# Reading the interface of a minibinder against an abortive phage resistance protein

The starting design is an 86-residue minibinder that lays its first and third helices against an abortive phage resistance protein from Alphaproteobacteria, or possibly one domain of it.

Target sequence: MVSAFSAAIQALDLDTVQRDLQRALDSAERDPEDAVTAACSVVESVCRSILIESNLDLPAKQDISGLYRAVREPLGLSPTKEGLPDAIAEDVRNTLSGLITAVQSIGALRTHGGDAHGRERGFKRVDARIARLAIHSARAVSLFLIETWKLKFPERALRNE

Starting design: SNNFFFLSKEEQEEDVDLGREAKRVLERRLRRSERDGDLDDDEKEELRDAIENFDDAVEEYEREGKLSLPGFAAILIVVALALAVS

Predicted complex (target, then binder):
């Protein structure tokens, strides 16, 4: 219990996220598929930590999409049912959903591709440029989620700093 | 909130260039679908929307000198789609 809380608190630390993503960037040329996996893991850890800090159950499927859907409610990113349009919040939700879906798709090509032929045919596989793009995306998503969490739960954010 | 997007000009240009390559792949896929008839209208519209959103992102990037978060998402989406159709 205490160890799990300590790990969750560290995952919501911006310096930790930036350091982990820098390690992914440093490996992108040598192992671009592993770098994408590392970037996805950072986003997943941020989402999981938000759920733990919010005393919410983890979803059954803990891929990026499942974890992101679960954190929308505590972060105030869920669509409202009161019928009032919220164009700014809707644009933010759509942008984040698009980022999450695209990153997951890029990561999944590694998981489903036991086909070494894709690596030898240029754009048909994840290379260093695509890995860096995915890492840039993970940085943007992680930073947004952590900053949103800090705004929604300032008392908890102060304890983590 | 978008103040947290810290890409150098060189990184932004690299991502935009990758998006341009991805756009060419999607355009070729759409031309093939007109010949082969293997995509339904919804699938074609998804590819066209992604290309249109990417074109808008590039116009904004060239006008403003930097990517916005939605513009960046448009790049990522055309790249992910290009990988999926390749």
């Amino acid at each position: 219990m205490v160890s799990a809380f300590s790990a969750a608190i560290q995952a919501l630390d911006l310096d930790t996220v930036q350091r982990d993503l820098q390690r992914a960037l440093d490996s992108a040329e040598r192992d671009p598929e592993d770098a994408v996996t590392a970037a996805c893991s950072v986003v997943e850890s941020v989402c999981r930590s938000i759920l733990i800090e919010s005393n919410l159950d983890l979803p059954a499927k803990q891929d990026i999409s499942g974890l992101y859907r679960a954190v929308r409610e505590p972060l105030g990113l869920s669509p409202t049912k009161e019928g009032l349009p919220d164009a700014i919040a809707e644009d933010v939700r759509n942008t984040l959903s698009g980022l999450i879906t695209a990153v997951q798709s890029i990561g999944a090509l590694r998981t489903h591709g036991g086909d070494a032929h894709g690596r030898e045919r240029g754009f048909k596989r994840v290379d260093a440029r695509i890995a860096r793009l995915a890492i840039h995306s993970a940085r943007a998503v992680s930073l947004f989620l952590i900053e949103t969490w800090k705004l929604k739960f300032p008392e908890r954010a102060l304890r983590n700093e | 909130s978008n103040n947290f997007f810290f890409l150098s000009k060189e990184e932004q240009e690299e991502d935009v260039d990758l998006g341009r390559e991805a756009k060419r792949v999607l355009e070729r896929r759409l031309r093939r679908s007109e010949r082969d008839g293997d995509l339904d209208d919804d699938e074609k519209e998804e590819l066209r929307d992604a290309i249109e959103n990417f074109d808008d992102a590039v116009e904004e990037y060239e006008r403003e000198g930097k990517l916005s978060l939605p513009g960046f998402a448009a790049i990522l989406i055309v790249v992910a789609l290009a990988l999926a159709v390749s």

Binder helix 3 runs along a largely hydrophobic surface that includes target Leu99, Ile106, Ile130 and Leu133. Helix 1 covers target Phe123 and reaches Arg129, Arg132 and His136. All edits are in the binder, and residues numbered above 86 belong to the target.

Structures and outcomes alike are computed rather than measured, with each effect drawn from a comparison of predicted interfaces. The starting design is the first running best.

## Mutant 1

What happens with Glu14→Gly, Ile75→Lys and Ser86→Asp? The mutant is predicted to bind far more weakly, and has no reliable pose. In the running best, Glu14 forms a salt bridge with target Arg132, Ile75 rests on Leu133, and Ser86 only grazes the target. Losing the bridge and putting a charge against a leucine are both plausible costs.

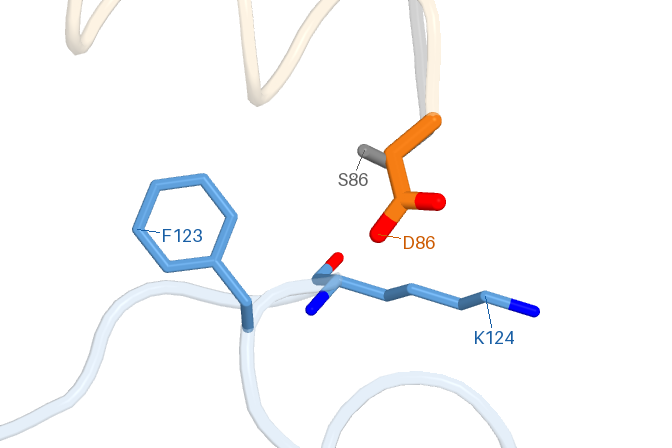
Ser86→Asp overlaid on the earlier pose near Phe123 and Lys124, with the old side chain gray, the new one orange and target residues blue. Dashes in these pictures mark polar contacts in a single prediction; some don't hold up in repeat predictions, and the text doesn't count them.

## Mutant 2

How do Glu14→Lys, Phe72→Leu, Leu76→Phe and Val79→Ile fare together? They give a poorer predicted binder. Lys14 loses the bridge to target Arg132, and the pose shifts. Leu72 meets Ser137 instead of His136, Ile79 adds Phe123, and the bulkier Phe76 gives up Ala102, Val103 and Ile106 for Gly98, Ala134 and Ser137. The new packing apparently fails to repay what is lost.

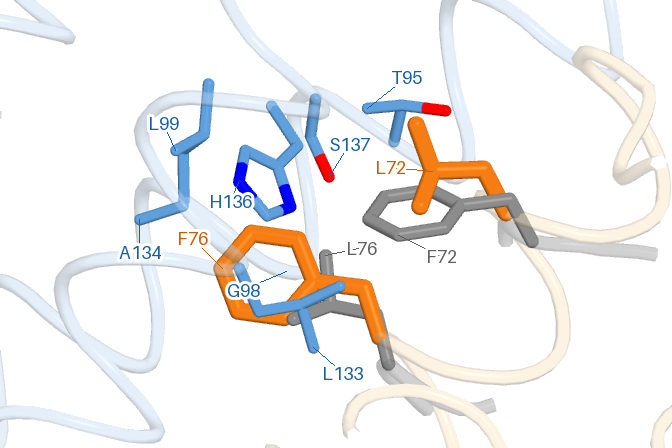
Leu76→Phe and Phe72→Leu with target Gly98, Leu99, Leu133, His136 and Ser137.

## Mutant 3

What comes of Ser1→Thr, Glu11→Phe, Leu18→Ala and Leu69→Glu? Predicted binding is much weaker, with no dependable placement. Ser1 is free of the target and Glu11 lies against His136, but the leucines look more important. Alanine probably cannot span Leu18's patch of target Phe123, Arg129, Ile130 and Leu133, while Glu69 would bring charge to nonpolar Leu99 and Ala140.

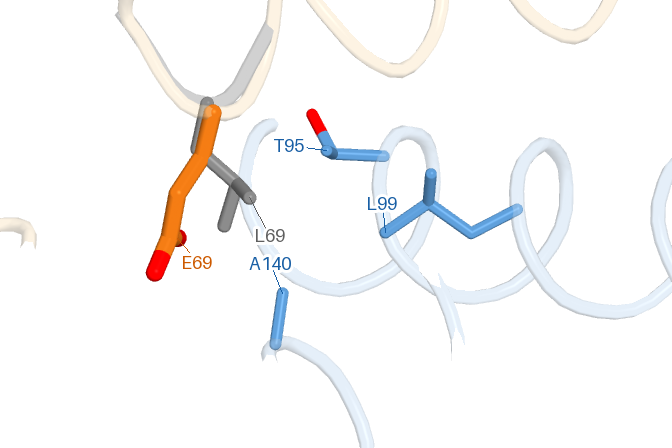
Leu69→Glu overlaid on the earlier pose beside target Thr95, Leu99 and Ala140.

## Mutant 4

What about three arginines, Asp15→Arg, Glu21→Arg and Ala82→Arg? This is a far poorer predicted binder whose position is unresolved. Asp15 normally hydrogen-bonds to target His136, Glu21 pairs with Arg129, and Ala82 sits against Phe123. Adding long, positive side chains near the target's own arginines probably brings repulsion and crowding.

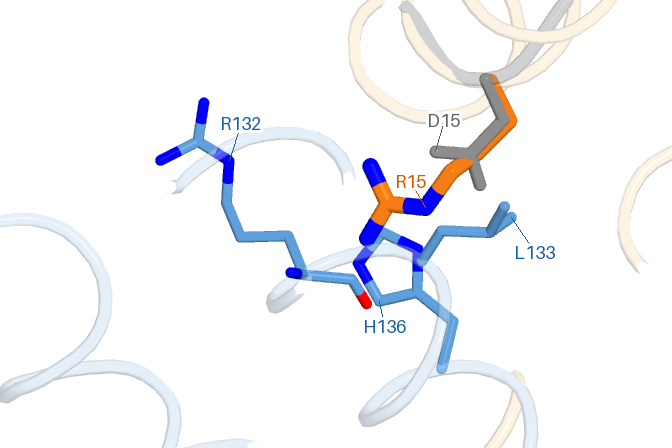
Asp15→Arg overlaid on the earlier pose beside target Arg132, Leu133 and His136.

## Mutant 5

Where do Leu18→Met, Glu21→Tyr, Pro70→Ala and Ile77→Met lead? The mutant is predicted to bind much more weakly. Met18 keeps target Arg129 and Ile130 but lets go of Phe123 and Leu133. Tyr21 reaches Phe123 at the price of the Arg129 salt bridge. On helix 3, Ala70 loses a faint touch on Thr95, and Met77 only brushes Gly98. Both helices seem to sit less snugly.

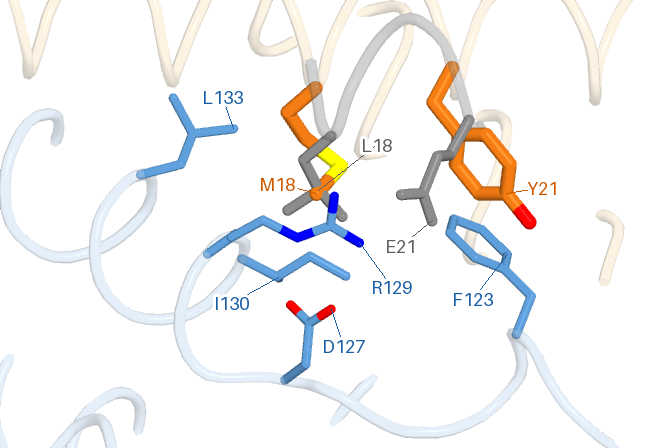
Leu18→Met and Glu21→Tyr with target Phe123, Arg129, Ile130 and Leu133.

## Mutant 6

What follows from Ala22→Lys, Leu69→Trp, Phe72→Asn and Leu83→Ala? Predicted binding weakens sharply, and no trustworthy pose emerges. Lysine and tryptophan may be too large where Ala22 meets target Phe123 and Leu69 meets Leu99. Meanwhile Asn72 removes the ring that lies on His136, and Ala83 shortens a side chain spanning Leu109, Phe123, Arg125 and Ile130.

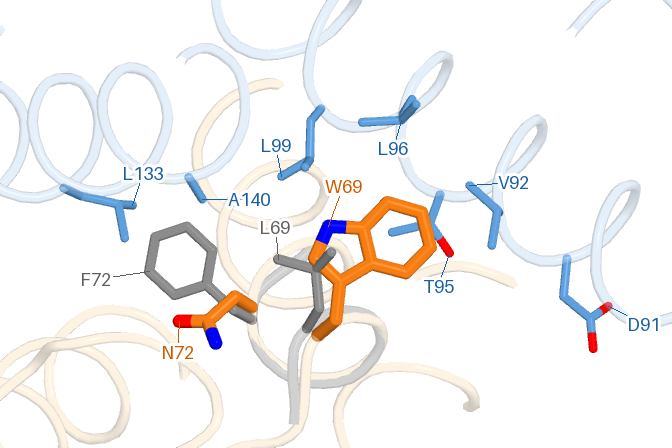
Leu69→Trp and Phe72→Asn overlaid on the earlier pose near target Thr95, Leu99, Leu133 and Ala140.

## Mutant 7

How does the design respond to Phe4→Trp, Glu14→Ile, Leu76→Ile and Ala82→Tyr? It becomes a much poorer predicted binder. Trp4 gains target Phe144, but Ile14 cannot pair with Arg132, and Ile76 trades Val103 and Ile106 for Ser137. Tyr82, Leu18 and Val25 all come away from Phe123, suggesting that the grip on this target loop matters.

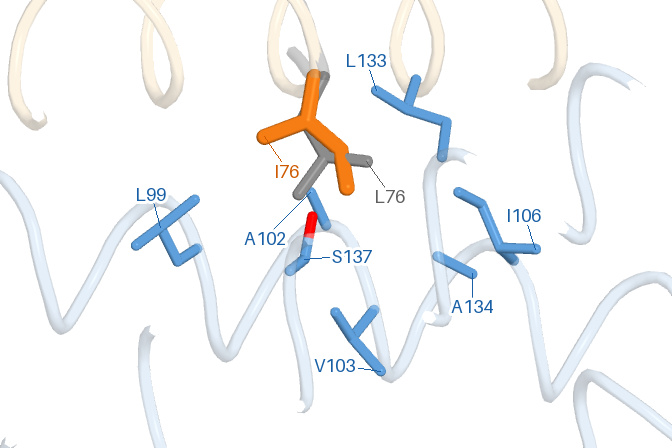
Leu76→Ile with target Leu99, Ala102, Val103, Ile106, Leu133 and Ser137.

## Mutant 8

What is the effect of Leu7→Ile, Leu18→Phe, Ile75→Glu and Leu83→Phe? The mutant is predicted to bind far more weakly and cannot be placed with confidence. Ile7 reshapes a contact with target His136, and two rigid rings replace leucines fitted around Phe123 and Ile130. Glu75, like Lys75 earlier, would set a charge against Leu133, which probably prefers a nonpolar neighbor.

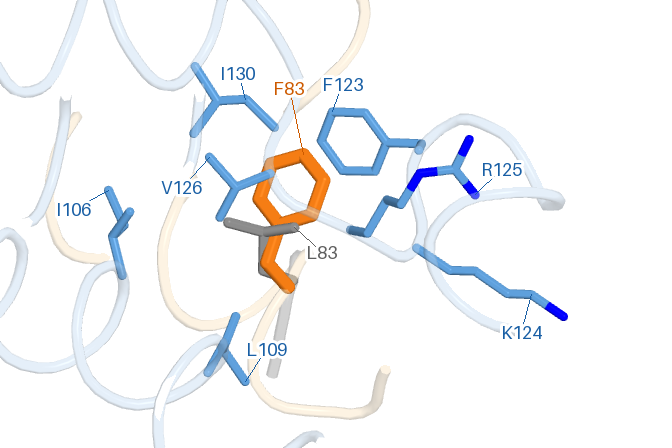
Leu83→Phe overlaid on the earlier pose among target Leu109, Phe123, Arg125 and Ile130.

## Mutant 9

What do Asp15→His, Phe72→Leu and Ala84→Lys bring? The mutant is predicted to bind more tightly, so all three edits carry forward in a new running best. His15 retains the hydrogen bond to target His136 and the contact with Leu133, and its ring adds packing against Arg132 and His136. Leu72 moves from His136 to Ser137, while Lys84 has no stable partner. His15 is an appealing explanation, but no mutant isolates it.

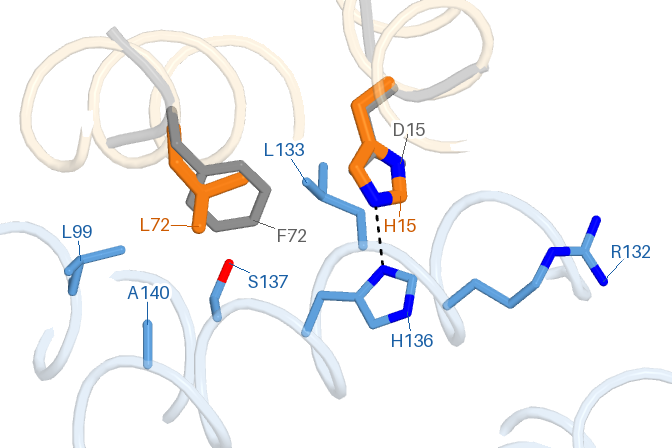
Phe72→Leu and Asp15→His with target Arg132, Leu133, His136 and Ser137.

## Mutant 10

What results from Phe4→Leu, Ala80→Ser and Leu83→Arg? Predicted binding is about the same, and the edits are not kept. Leu4 loses target Phe144, and Ser80 exchanges packing on Ile106 for a hydrogen bond to Ser105. Arg83 still lies along Leu109, Phe123 and Ile130, and hydrogen-bonds to the backbone of Leu109, Phe123 and Lys124. Its long, flexible stem may stand in for leucine.

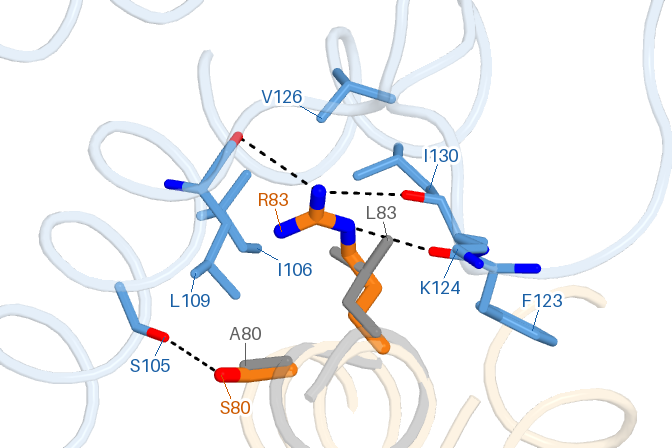
Leu83→Arg and Ala80→Ser with target Ser105, Leu109, Phe123, Lys124 and Ile130.

## Mutant 11

How do Leu7→Phe, Glu21→Lys, Leu72→Lys and Ala82→Ser compare with the running best? They make a far poorer predicted binder. Phe7 stays on target His136, but Lys21 puts a positive charge beside Arg129, probably turning attraction into repulsion. Lys72 leaves Ser137 and Ser82 leaves Phe123, so helix 3 loses contacts as well.

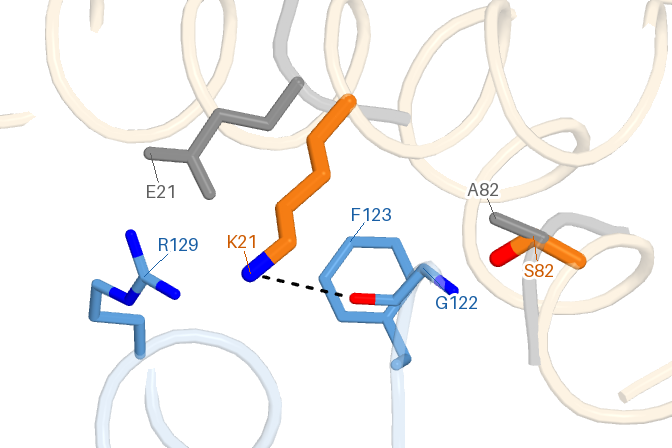
Glu21→Lys and Ala82→Ser with target Gly122, Phe123 and Arg129.

## Mutant 12

What happens with Glu14→Ile, Leu72→Ala and Ile77→Met? Predicted binding is much weaker. Ile14 still touches target Arg129 but forfeits the Arg132 bridge, and the short Ala72 hardly reaches Ser137. The pose shifts, with Met77 meeting Thr101 and Ser105 instead of Gly98. His15 loses its hydrogen bond and Leu18 leaves Leu133, suggesting that helix 1 is less well seated.

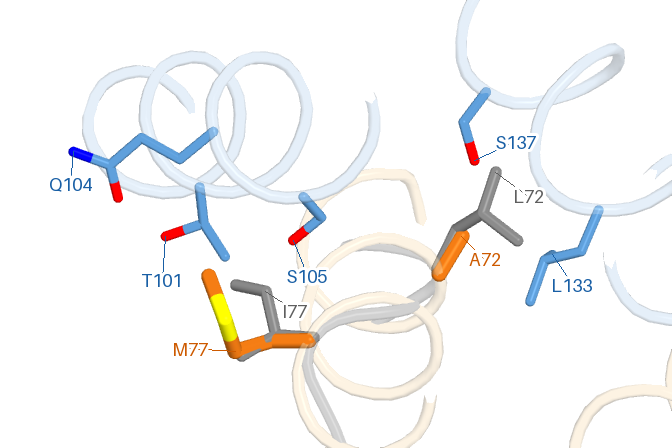
Ile77→Met and Leu72→Ala near target Thr101, Ser105, Leu133 and Ser137, with the old binder overlaid on the new pose.

## Mutant 13

What comes of Lys44→Arg, Leu47→Met, Asn53→Asp and Lys84→Glu? The mutant is an equally good predicted binder, near enough, and the running best stands. The first three edits lie in helix 2 and the fourth near the end of helix 3. None of these positions contacts the target consistently before or after, which probably explains why even a charge reversal is tolerated.

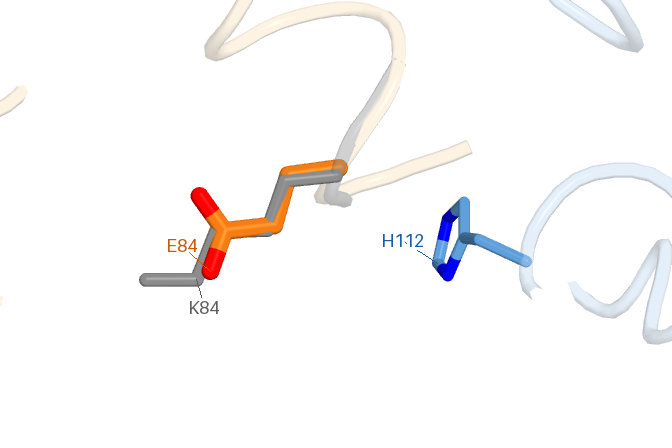
Lys84→Glu with target His112.

## Mutant 14

Where do Ser1→Leu, Glu21→Lys and Val79→His leave the design? It is predicted to bind far more weakly, with no settled pose. Ser1 only skims target Glu147, so the other edits are likelier causes. Lys21 again removes the acid paired with Arg129, and His79 would push a larger, polar ring into Val79's hydrophobic niche among Phe123, Ile130 and Leu133.

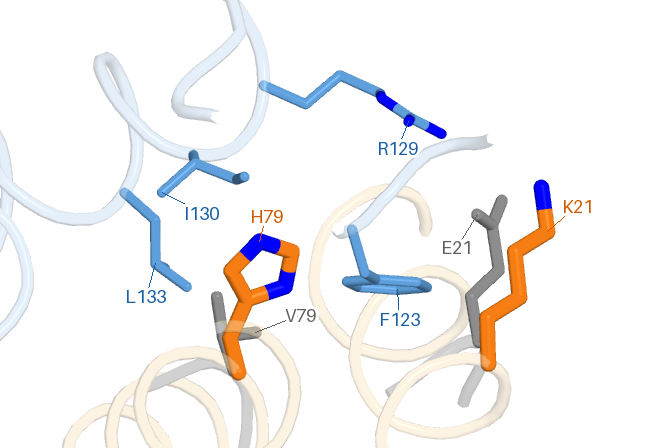
Val79→His and Glu21→Lys with target Phe123, Arg129, Ile130 and Leu133.

## Mutant 15

What about Leu7→Ile, Glu14→Gln, Leu69→Tyr and Leu72→Pro? The result is a much poorer predicted binder. Ile7 keeps target His136, but Gln14, similar to glutamate in shape yet uncharged, only grazes Arg132. Tyr69 holds Thr95 and loses Leu99. Pro72 gives up Ser137 and, lacking a backbone NH, may also disturb helix 3.

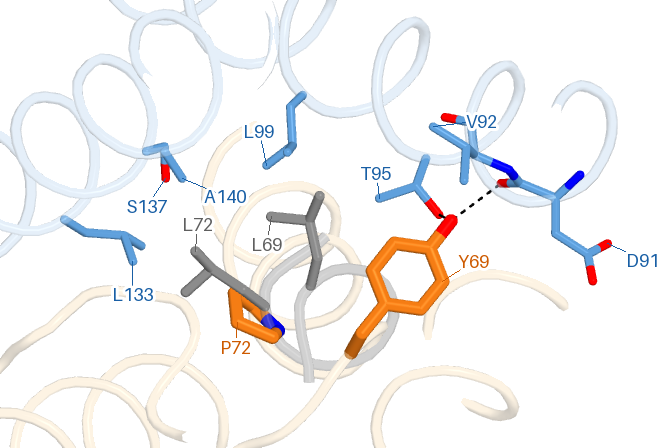
Leu69→Tyr and Leu72→Pro with target Thr95, Leu99, Leu133 and Ser137.

## Mutant 16

How do His15→Trp, Pro70→Leu, Leu72→Gln and Ile77→Tyr perform? Predicted binding falls steeply. Trp15 retains only target Leu133, losing Arg132 and the His136 hydrogen bond, so a bigger ring seems no substitute for histidine. Leu70 picks up Asp91, but Gln72 and Tyr77 lose their predecessors' contacts with Ser137 and Gly98.

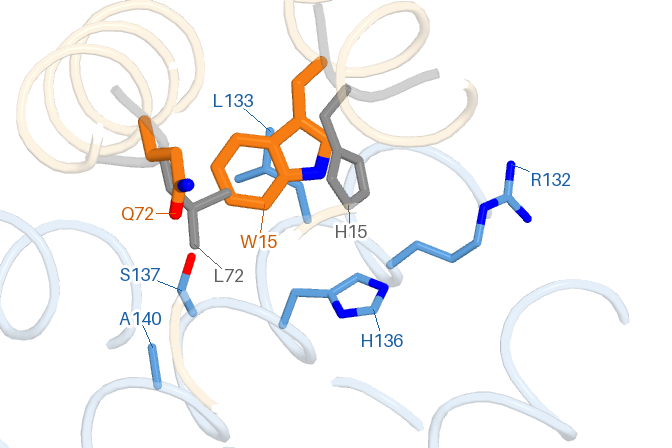
His15→Trp and Leu72→Gln with target Arg132, Leu133, His136 and Ser137.

## Mutant 17

What follows from Phe6→Tyr, Leu7→Val, Leu76→Lys and Leu83→Val? The mutant is predicted to bind much more weakly, and its pose is uncertain. Phe6 bonds to target Arg139 through its backbone, which tyrosine could also do. The valines would shorten the reach toward His136 and the Phe123 patch. Lys76 may be costliest, burying a charge among Leu99, Ala102, Ile106 and Leu133.

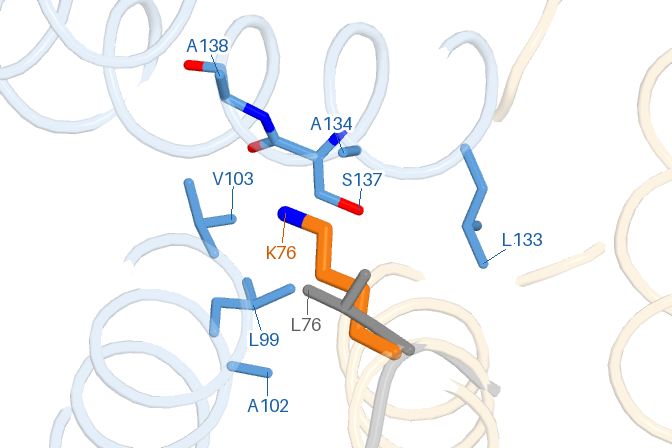
Leu76→Lys overlaid on the earlier pose among target Leu99, Ala102, Leu133 and Ser137.

## Mutant 18

What do Val25→Ala, Glu52→Ser, Leu76→Thr and Ile77→Gln bring? They give a better predicted binder, and all four carry forward. Ala25 still touches target Phe123, and position 52 remains off the interface. Thr76 leaves leucine's hydrophobic contacts, packs against Ser105 and Leu109, and hydrogen-bonds to Ser137. Gln77 moves from Gly98 to Thr101, and Ala73 now meets both. A small hydroxyl-bearing residue may let helix 3 settle in a way that Phe, Ile or Lys at 76 cannot, though the edits are never tested apart.

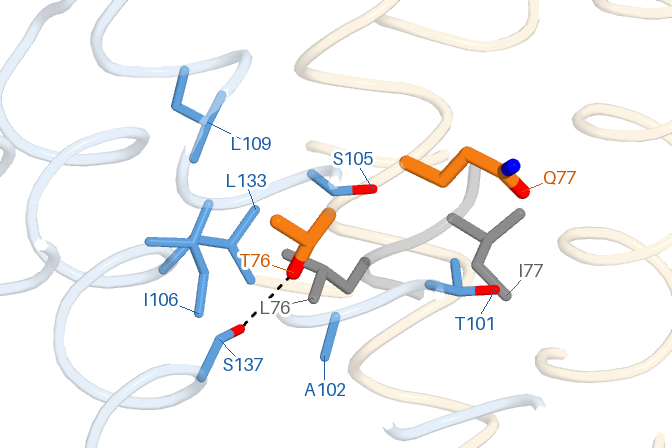
Leu76→Thr and Ile77→Gln with target Thr101, Ser105, Leu109 and Ser137.

## What this target wants

Mutant 18 is the overall best and a far better predicted binder than the start, with a confidently modelled interface. It carries Asp15→His, Val25→Ala, Glu52→Ser, Phe72→Leu, Leu76→Thr, Ile77→Gln and Ala84→Lys.

Final design: SNNFFFLSKEEQEEHVDLGREAKRALERRLRRSERDGDLDDDEKEELRDAISNFDDAVEEYEREGKLSLPGLAAITQVVALALKVS

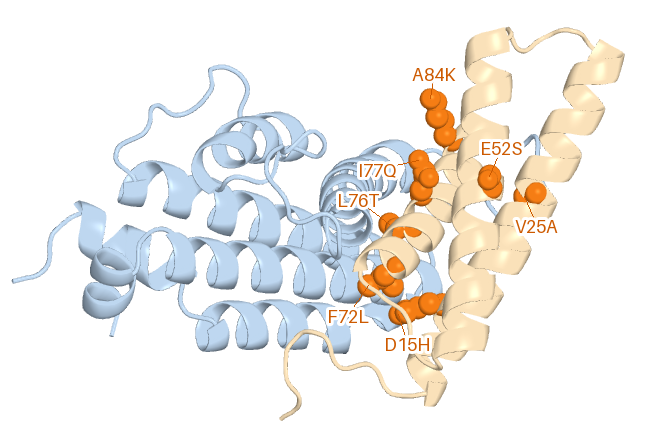
The whole final complex, with the target pale blue, the binder pale orange and side chains that differ from the start as orange spheres.

Because every mutant combines edits, preferences at single positions are inferences. On helix 1, the predictions favor glutamates at 14 and 21, facing target Arg132 and Arg129; every mutant that replaces either is a poorer predicted binder. Between them, they favor His15 for packing and hydrogen bonding at His136, and Leu18 for the patch around Phe123, Ile130 and Leu133.

On helix 3, they favor aliphatic Leu69, Leu72, Ile75 and Val79, with a small, polar Thr76 bonded to target Ser137 and Gln77 against Thr101. Position 83 appears to need reach without a ring, supplied by leucine or perhaps arginine. Alanines at 22, 25 and 82 fit against target Phe123, while the helix 2 positions tried tolerate change.

The predictions argue against positive charges facing the target's arginines, charges at 69, 75 or 76, and bulky rings in place of the snug side chains at 18, 69, 76, 82 and 83.